Q: An exposed valine sits between an asparagine and an arginine on a strand of the bacterial UPF0145 protein A2168_01995. How does this 79-residue minibinder meet it?

Target: MQIFTTPILDGIKIRQYKGIVIVRNVRAVNVVRDFFTSFRDIFGGRSQSYQEVMRMMQDDVIAEARNEAARLGANAIVGFSLDYDNIGSKNKSLLMASAKGTAVVIE

Starting binder: GPPNEPPYNLRVRAPDGSLVTFTADTPEEFREQVRAFLRYEDPDYGDDYELTPLVDDPEIAAEARRIFEEAYREWLEEQ

A: The binder's second strand pairs with the target strand carrying that valine, V26, and its first helix covers the neighboring sheet. All structures and binding effects here are computed, not measured, and may be mistaken.

Q: Binder T21 hydrogen-bonds to target E64 and the backbone of R24 and V26. Binder F22 touches target V26, and binder Y40 touches target I87. What about T21->D, F22->M and Y40->R?

A: Predicted affinity is far lower, with no reliable pose. Aspartate may be repelled by target E64, though two aromatic rings also disappear.

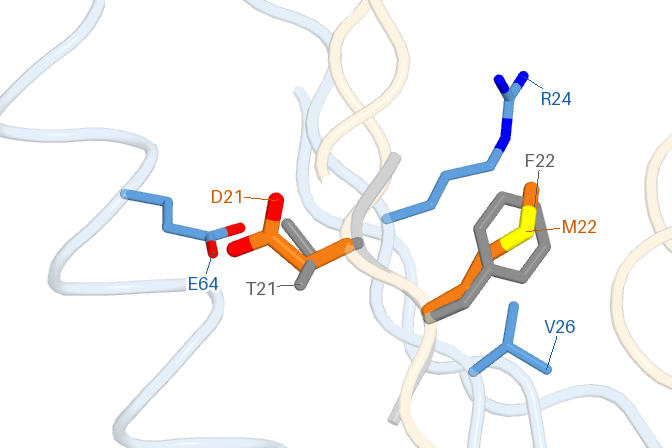
T21->D and F22->M overlaid on the parent pose near target R24, V26 and E64, with old side chains gray, new ones orange and target residues blue. The close-ups each come from a single predicted structure, whose polar contacts are dashed; the text counts only contacts that most of the models share.

Q: Binder R13, on the first strand, forms a salt bridge with target E68. Binder L19 touches that glutamate and pairs with the target backbone. How do R13->A and L19->M fare?

A: They are predicted to destabilize the complex greatly, leaving its geometry uncertain. Losing the salt bridge is a plausible cause, but methionine may contribute.

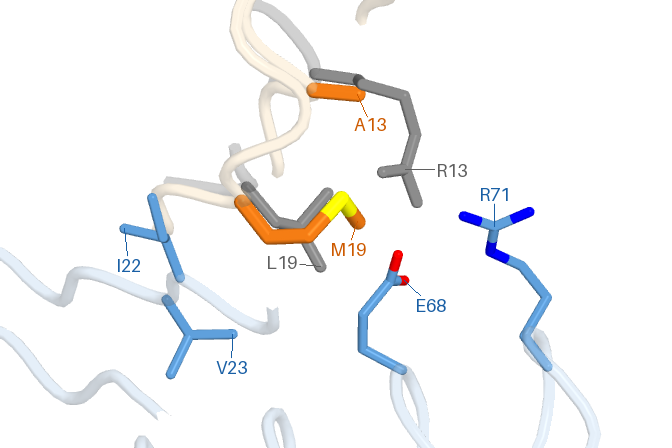
R13->A and L19->M beside target I22, V23, E68 and R71.

Q: What about T21->L alone, giving up the hydroxyl near target E64?

A: It is predicted to improve binding, and this variant becomes the parent sequence. Leucine keeps the strand pairing, adds a backbone hydrogen bond to target N25, and rests against N25 and E64. Binder L19 gains target V23 and E64, and binder F37 reaches target M96. A closer fit probably outweighs the lost side-chain bond.

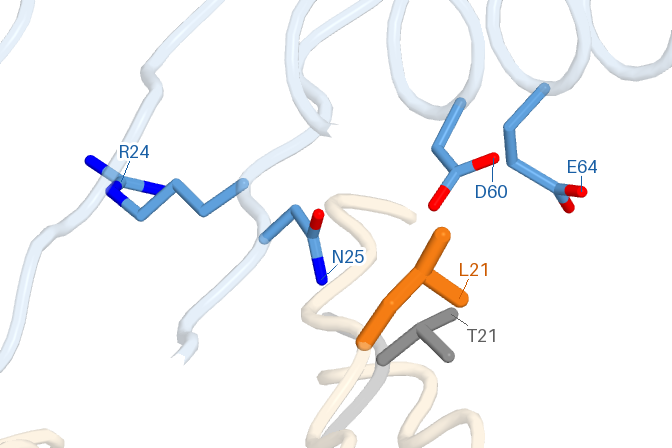
T21->L among target R24, N25, D60 and E64.

Q: Binder L19 now lies against target V23, E64 and E68, while E32 on the binder helix grazes target S89, K92 and L94. What do L19->E and E32->A do?

A: They are expected to reduce affinity sharply, and no dependable pose emerges. Placing a carboxylate beside two target glutamates is the likelier problem.

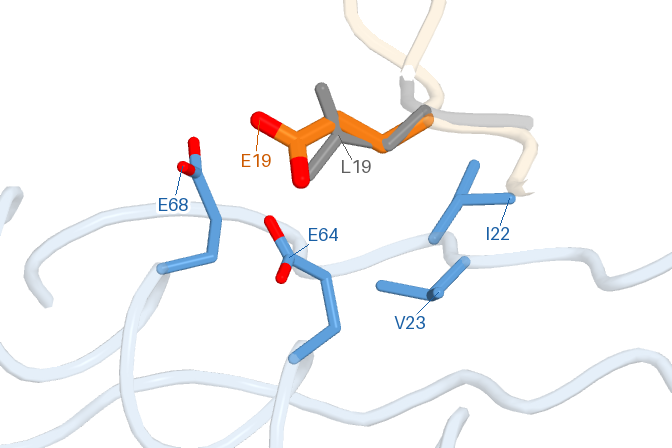
L19->E overlaid on the parent pose near target I22, V23, E64 and E68.

Q: And R13->G, L21->K and E32->V, changing the salt bridge to target E68, the leucine against target N25 and E64, and that peripheral glutamate?

A: This variant is predicted to be very harmful, with no settled placement. Glycine removes the bridge and may loosen the strand, but the effects cannot be separated.

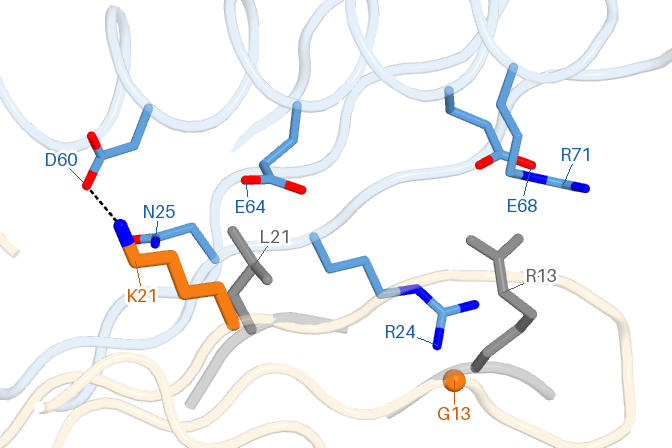
L21->K and R13->G near target N25, D60, E64 and E68.

Q: Binder N9, in the first strand, and D25, in a loop, have no steady partners, while helix residue F37 touches target M96. What about N9->F, D25->E and F37->Y?

A: They are predicted to be harmless, without displacing the parent sequence. Tyrosine touches target V26 and M96, plausibly doing the old ring's job. The other new side chains only brush target D60 and N30.

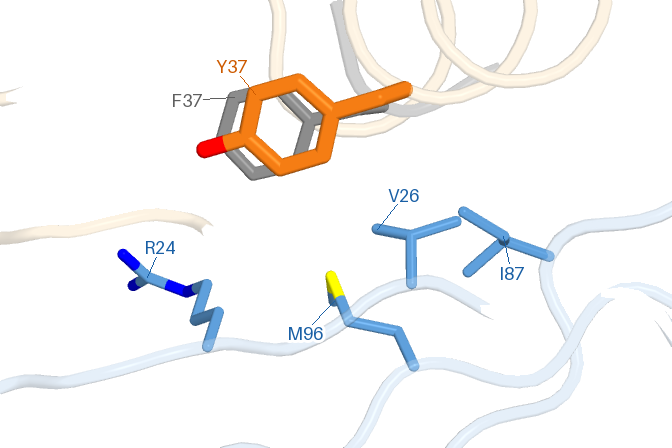
F37->Y beside target R24, V26, I87 and M96.

Q: Take L19->I, against target V23, E64 and E68; T23->S, against target R27; and D25->E, in the free loop. What follows?

A: Predicted affinity is higher, and all three enter the parent sequence. Their partners stay the same, although binder R13 now leans on target R71. Isoleucine's preference for strands may help, but the contacts do not clearly explain the gain.

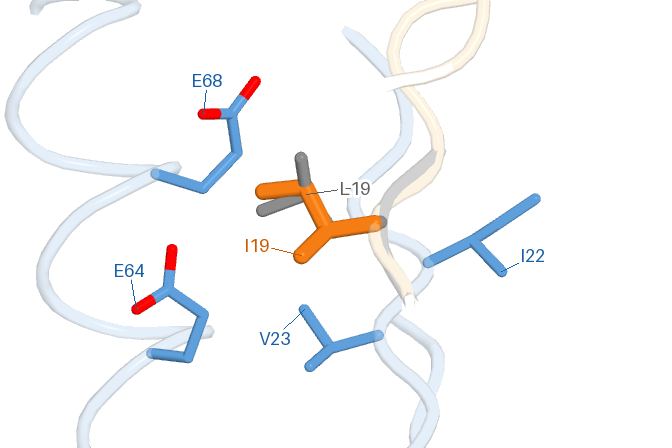
L19->I beside target I22, V23, E64 and E68.

Q: Binder L21 now touches target N25, D60 and E64. With those acids nearby, how does L21->K fare alone?

A: It is predicted to impair binding severely. Lysine keeps the strand pairing and forms a salt bridge with target D60. Despite some new contacts elsewhere, binder F37 loses target V26 and M96, and binder Y40 loses a hydrogen bond to target D85. Accommodating lysine may shift the helix unfavorably.

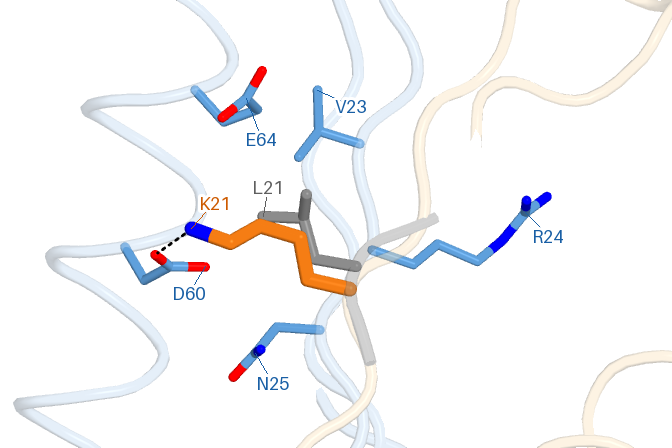
L21->K among target V23, R24, N25, D60 and E64.

Q: On the pairing strand, binder S18 touches target I22, and binder F22 covers target V26. What about S18->G and F22->A?

A: Predicted affinity is much lower. Both positions barely reach their partners, and binder S23 loses target R27. Smaller side chains probably cover less surface and support the strand less well.

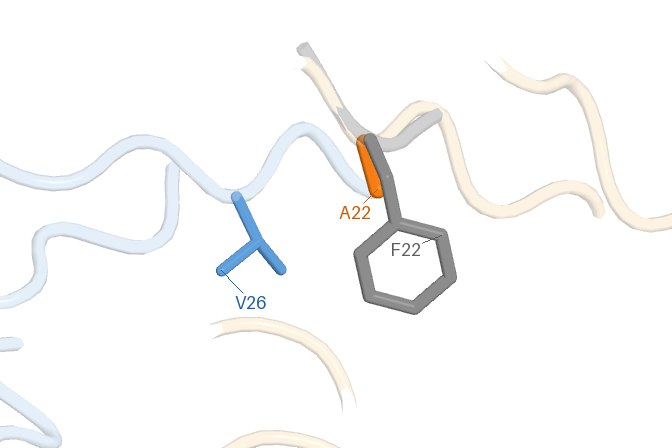
F22->A opposite target V26.

Q: Binder I19 meets target V23, E64 and E68; binder A36 meets target I87; and binder F37 meets target R24, V26 and M96. What about I19->V, A36->R and F37->Y?

A: Together they are expected to reduce affinity. Valine loses target V23, arginine meets target L94 instead of I87, and tyrosine hydrogen-bonds to target R24 but leaves V26. Any of these lost nonpolar contacts could matter.

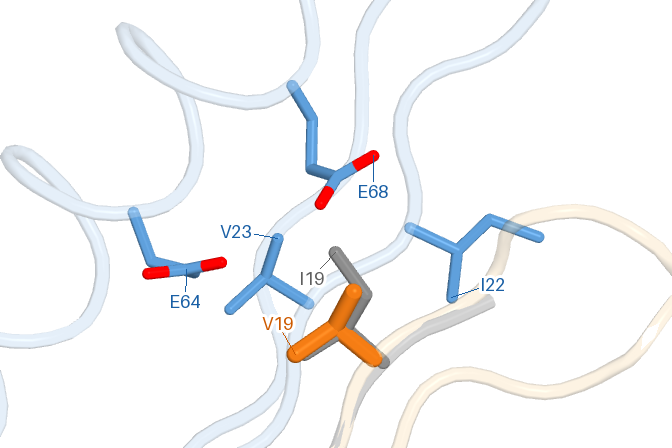
I19->V near target I22, V23, E64 and E68.

Q: Suppose R13->M replaces the arginine at target E68 and R71, while L21->Q replaces the leucine at target N25, D60 and E64?

A: That is predicted to destabilize the complex strongly, with no trustworthy pose. The missing salt bridge is again a suspect, though it is not the only change.

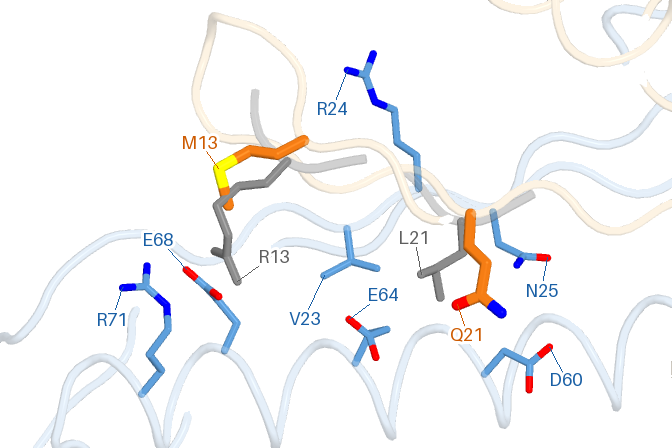
L21->Q and R13->M near target N25, D60, E64, E68 and R71.

Q: What does F37->M alone do, where the ring rests on target R24, V26 and M96?

A: It is predicted to be very harmful. Methionine makes no lasting target contact, and binder Y40 loses target D85. Since tyrosine can be tolerated here, a broad, rigid ring seems to fill this space better than a flexible chain.

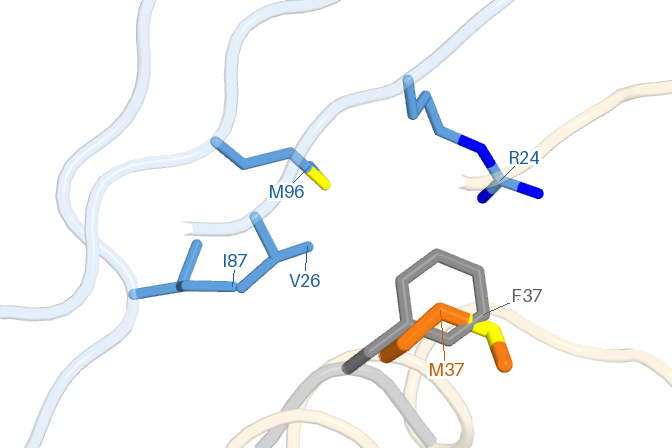
F37->M beside target R24, V26, I87 and M96.

Q: Binder R11, on the first strand, forms a salt bridge with target E64, and binder F22 covers target V26. How about R11->H and F22->S?

A: Predicted affinity is far lower. Histidine hydrogen-bonds to target E64 in place of the bridge, serine scarcely reaches target V26, and binder F37 loses that valine too. Weaker charge pairing and poorer burial may both count.

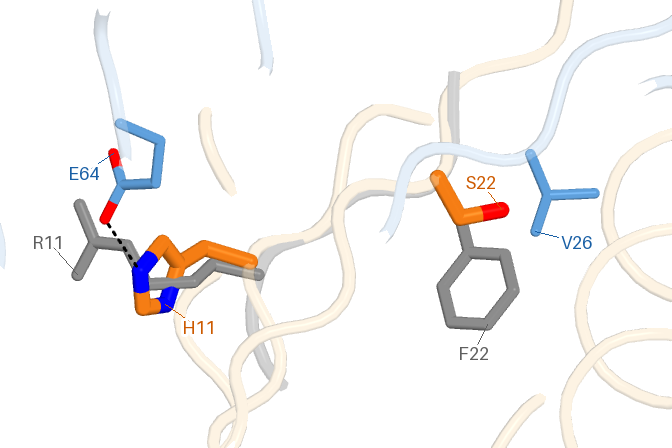
R11->H and F22->S near target V26 and E64, with the parent overlaid on the variant's pose.

Q: On the binder helix, Q33 touches target V26, while E41 touches target M96 and forms a salt bridge with target R24. What about Q33->L and E41->M?

A: The pair is predicted to stabilize the complex and joins the parent sequence. Leucine spans target V26, R27, A28 and L94, while methionine lies against target R24 and M96. Binder S23 gains a backbone hydrogen bond with target V26. Broader nonpolar coverage apparently outweighs the lost bridge.

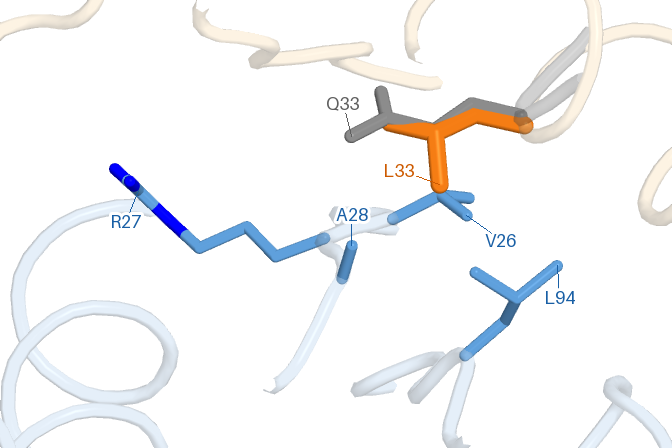
Q33->L among target V26, R27, A28 and L94.

Q: What about F22->I, over target V26, with E32->Q, whose glutamate now forms a salt bridge with target K92?

A: Predicted affinity is about unchanged, so the parent sequence stays. Isoleucine only skims target N25 and V26, and glutamine still touches target K92. That bridge looks dispensable, and a bulky, strand-favoring residue may suffice at binder position 22.

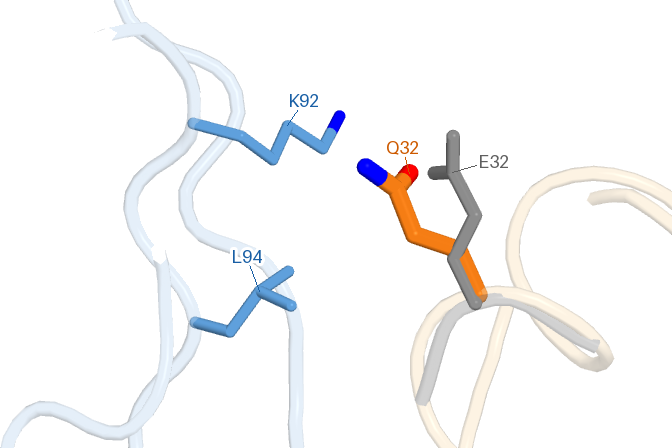
E32->Q beside target K92 and L94.

Q: Binder I19 touches target E64 and E68, binder V20 touches target R24, and binder L21 touches target N25 and E64. What do I19->L, V20->T and L21->R bring?

A: They are predicted to be harmless overall and are not kept. Leucine reaches target V23, threonine hydrogen-bonds to target R24, and arginine bridges to target D60, while binder F37 loses target V26. Gains may balance losses, so positive charge at position 21 is not always costly.

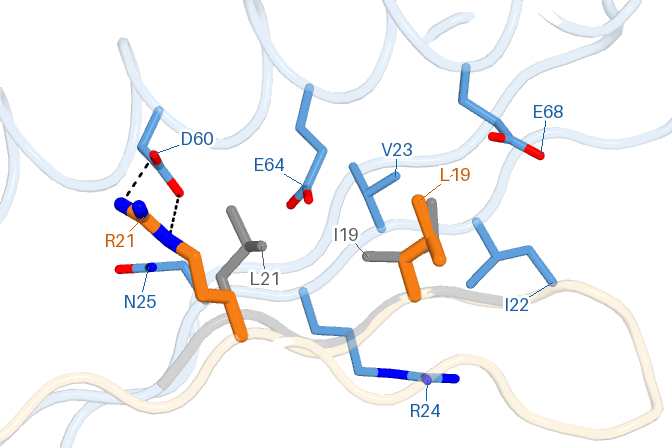
I19->L and L21->R near target V23, N25, D60, E64 and E68.

Q: And I19->L, at target E64 and E68, with S23->T, at target V26 and R27, and M41->E, at target R24 and M96?

A: This is expected to reduce affinity greatly. Leucine and threonine keep the existing contacts. Glutamate regains the bridge to target R24 but loses M96, and binder F37 leaves target V26. Charge at position 41 may disturb the nonpolar patch, though that edit is not isolated.

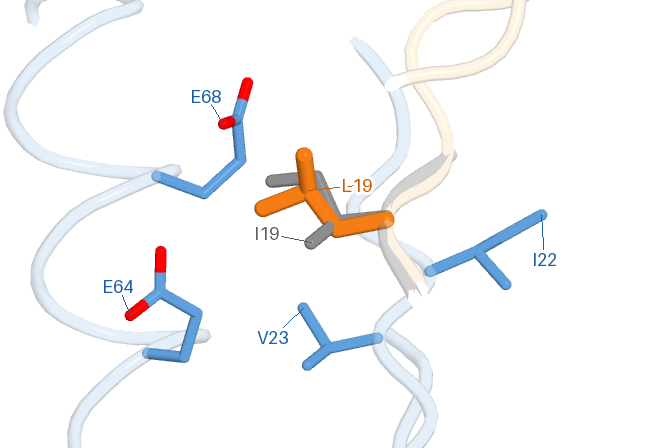
I19->L beside target I22, V23, E64 and E68.

Q: What if the same I19->L accompanies L21->Q, replacing the leucine against target N25 and E64?

A: Predicted affinity hardly moves, and the parent sequence stands. Glutamine keeps the strand pairing but loses those contacts, while binder L19 adds target V23, perhaps compensating.

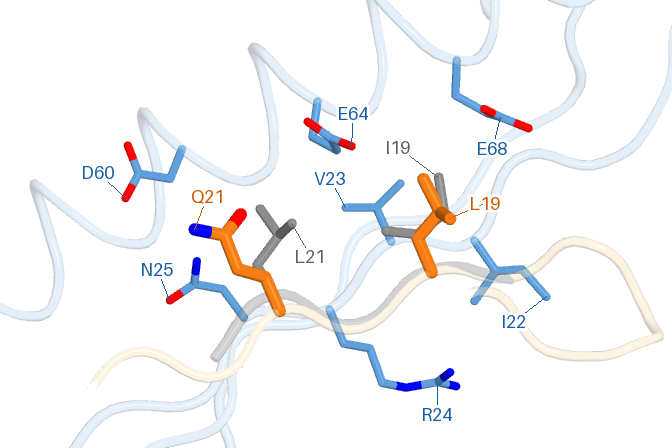
I19->L and L21->Q near target V23, R24, N25, E64 and E68.

Q: Which design is best overall?

A: The one carrying L19->I, T21->L, T23->S, D25->E, Q33->L and E41->M. Its predicted affinity is far higher than the starting design's, and its interface is confidently modelled.

Final binder: GPPNEPPYNLRVRAPDGSIVLFSAETPEEFRELVRAFLRYMDPDYGDDYELTPLVDDPEIAAEARRIFEEAYREWLEEQ

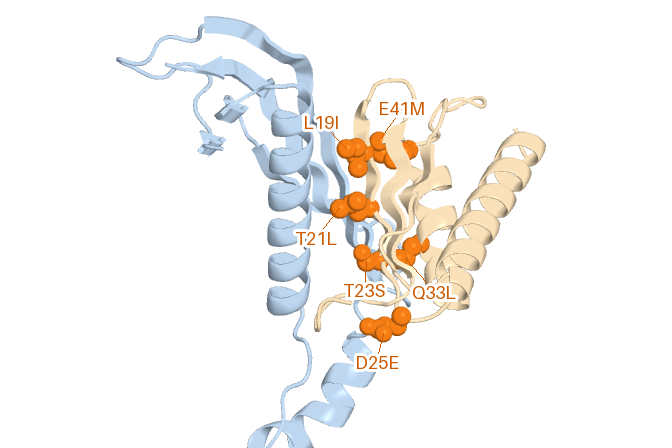
The final complex, with the target pale blue, the binder pale orange and side chains that differ from the start as orange spheres.

Q: What does this target want from a binder?

A: The predictions favor a strand whose positions 19, 21 and 23 pair with the backbone of target I22, R24 and V26. They favor isoleucine or leucine at 19, leucine at 21 and a bulky hydrophobe at 22, although arginine or glutamine at 21 is tolerated alongside other edits.

On the binder helix, they favor an aromatic ring at 37, with leucine at 33 and methionine at 41 as a pair, covering target V26, L94 and M96. Binder Y40 extends that cover to target D85 and I87. Binder R11 and R13 complement target E64 and E68, though neither is edited alone.

The predictions argue most directly against lysine at 21 and methionine at 37. Combined edits also suggest avoiding acids at 19, 21 and 41, small residues at 22, and the loss of either first-strand arginine.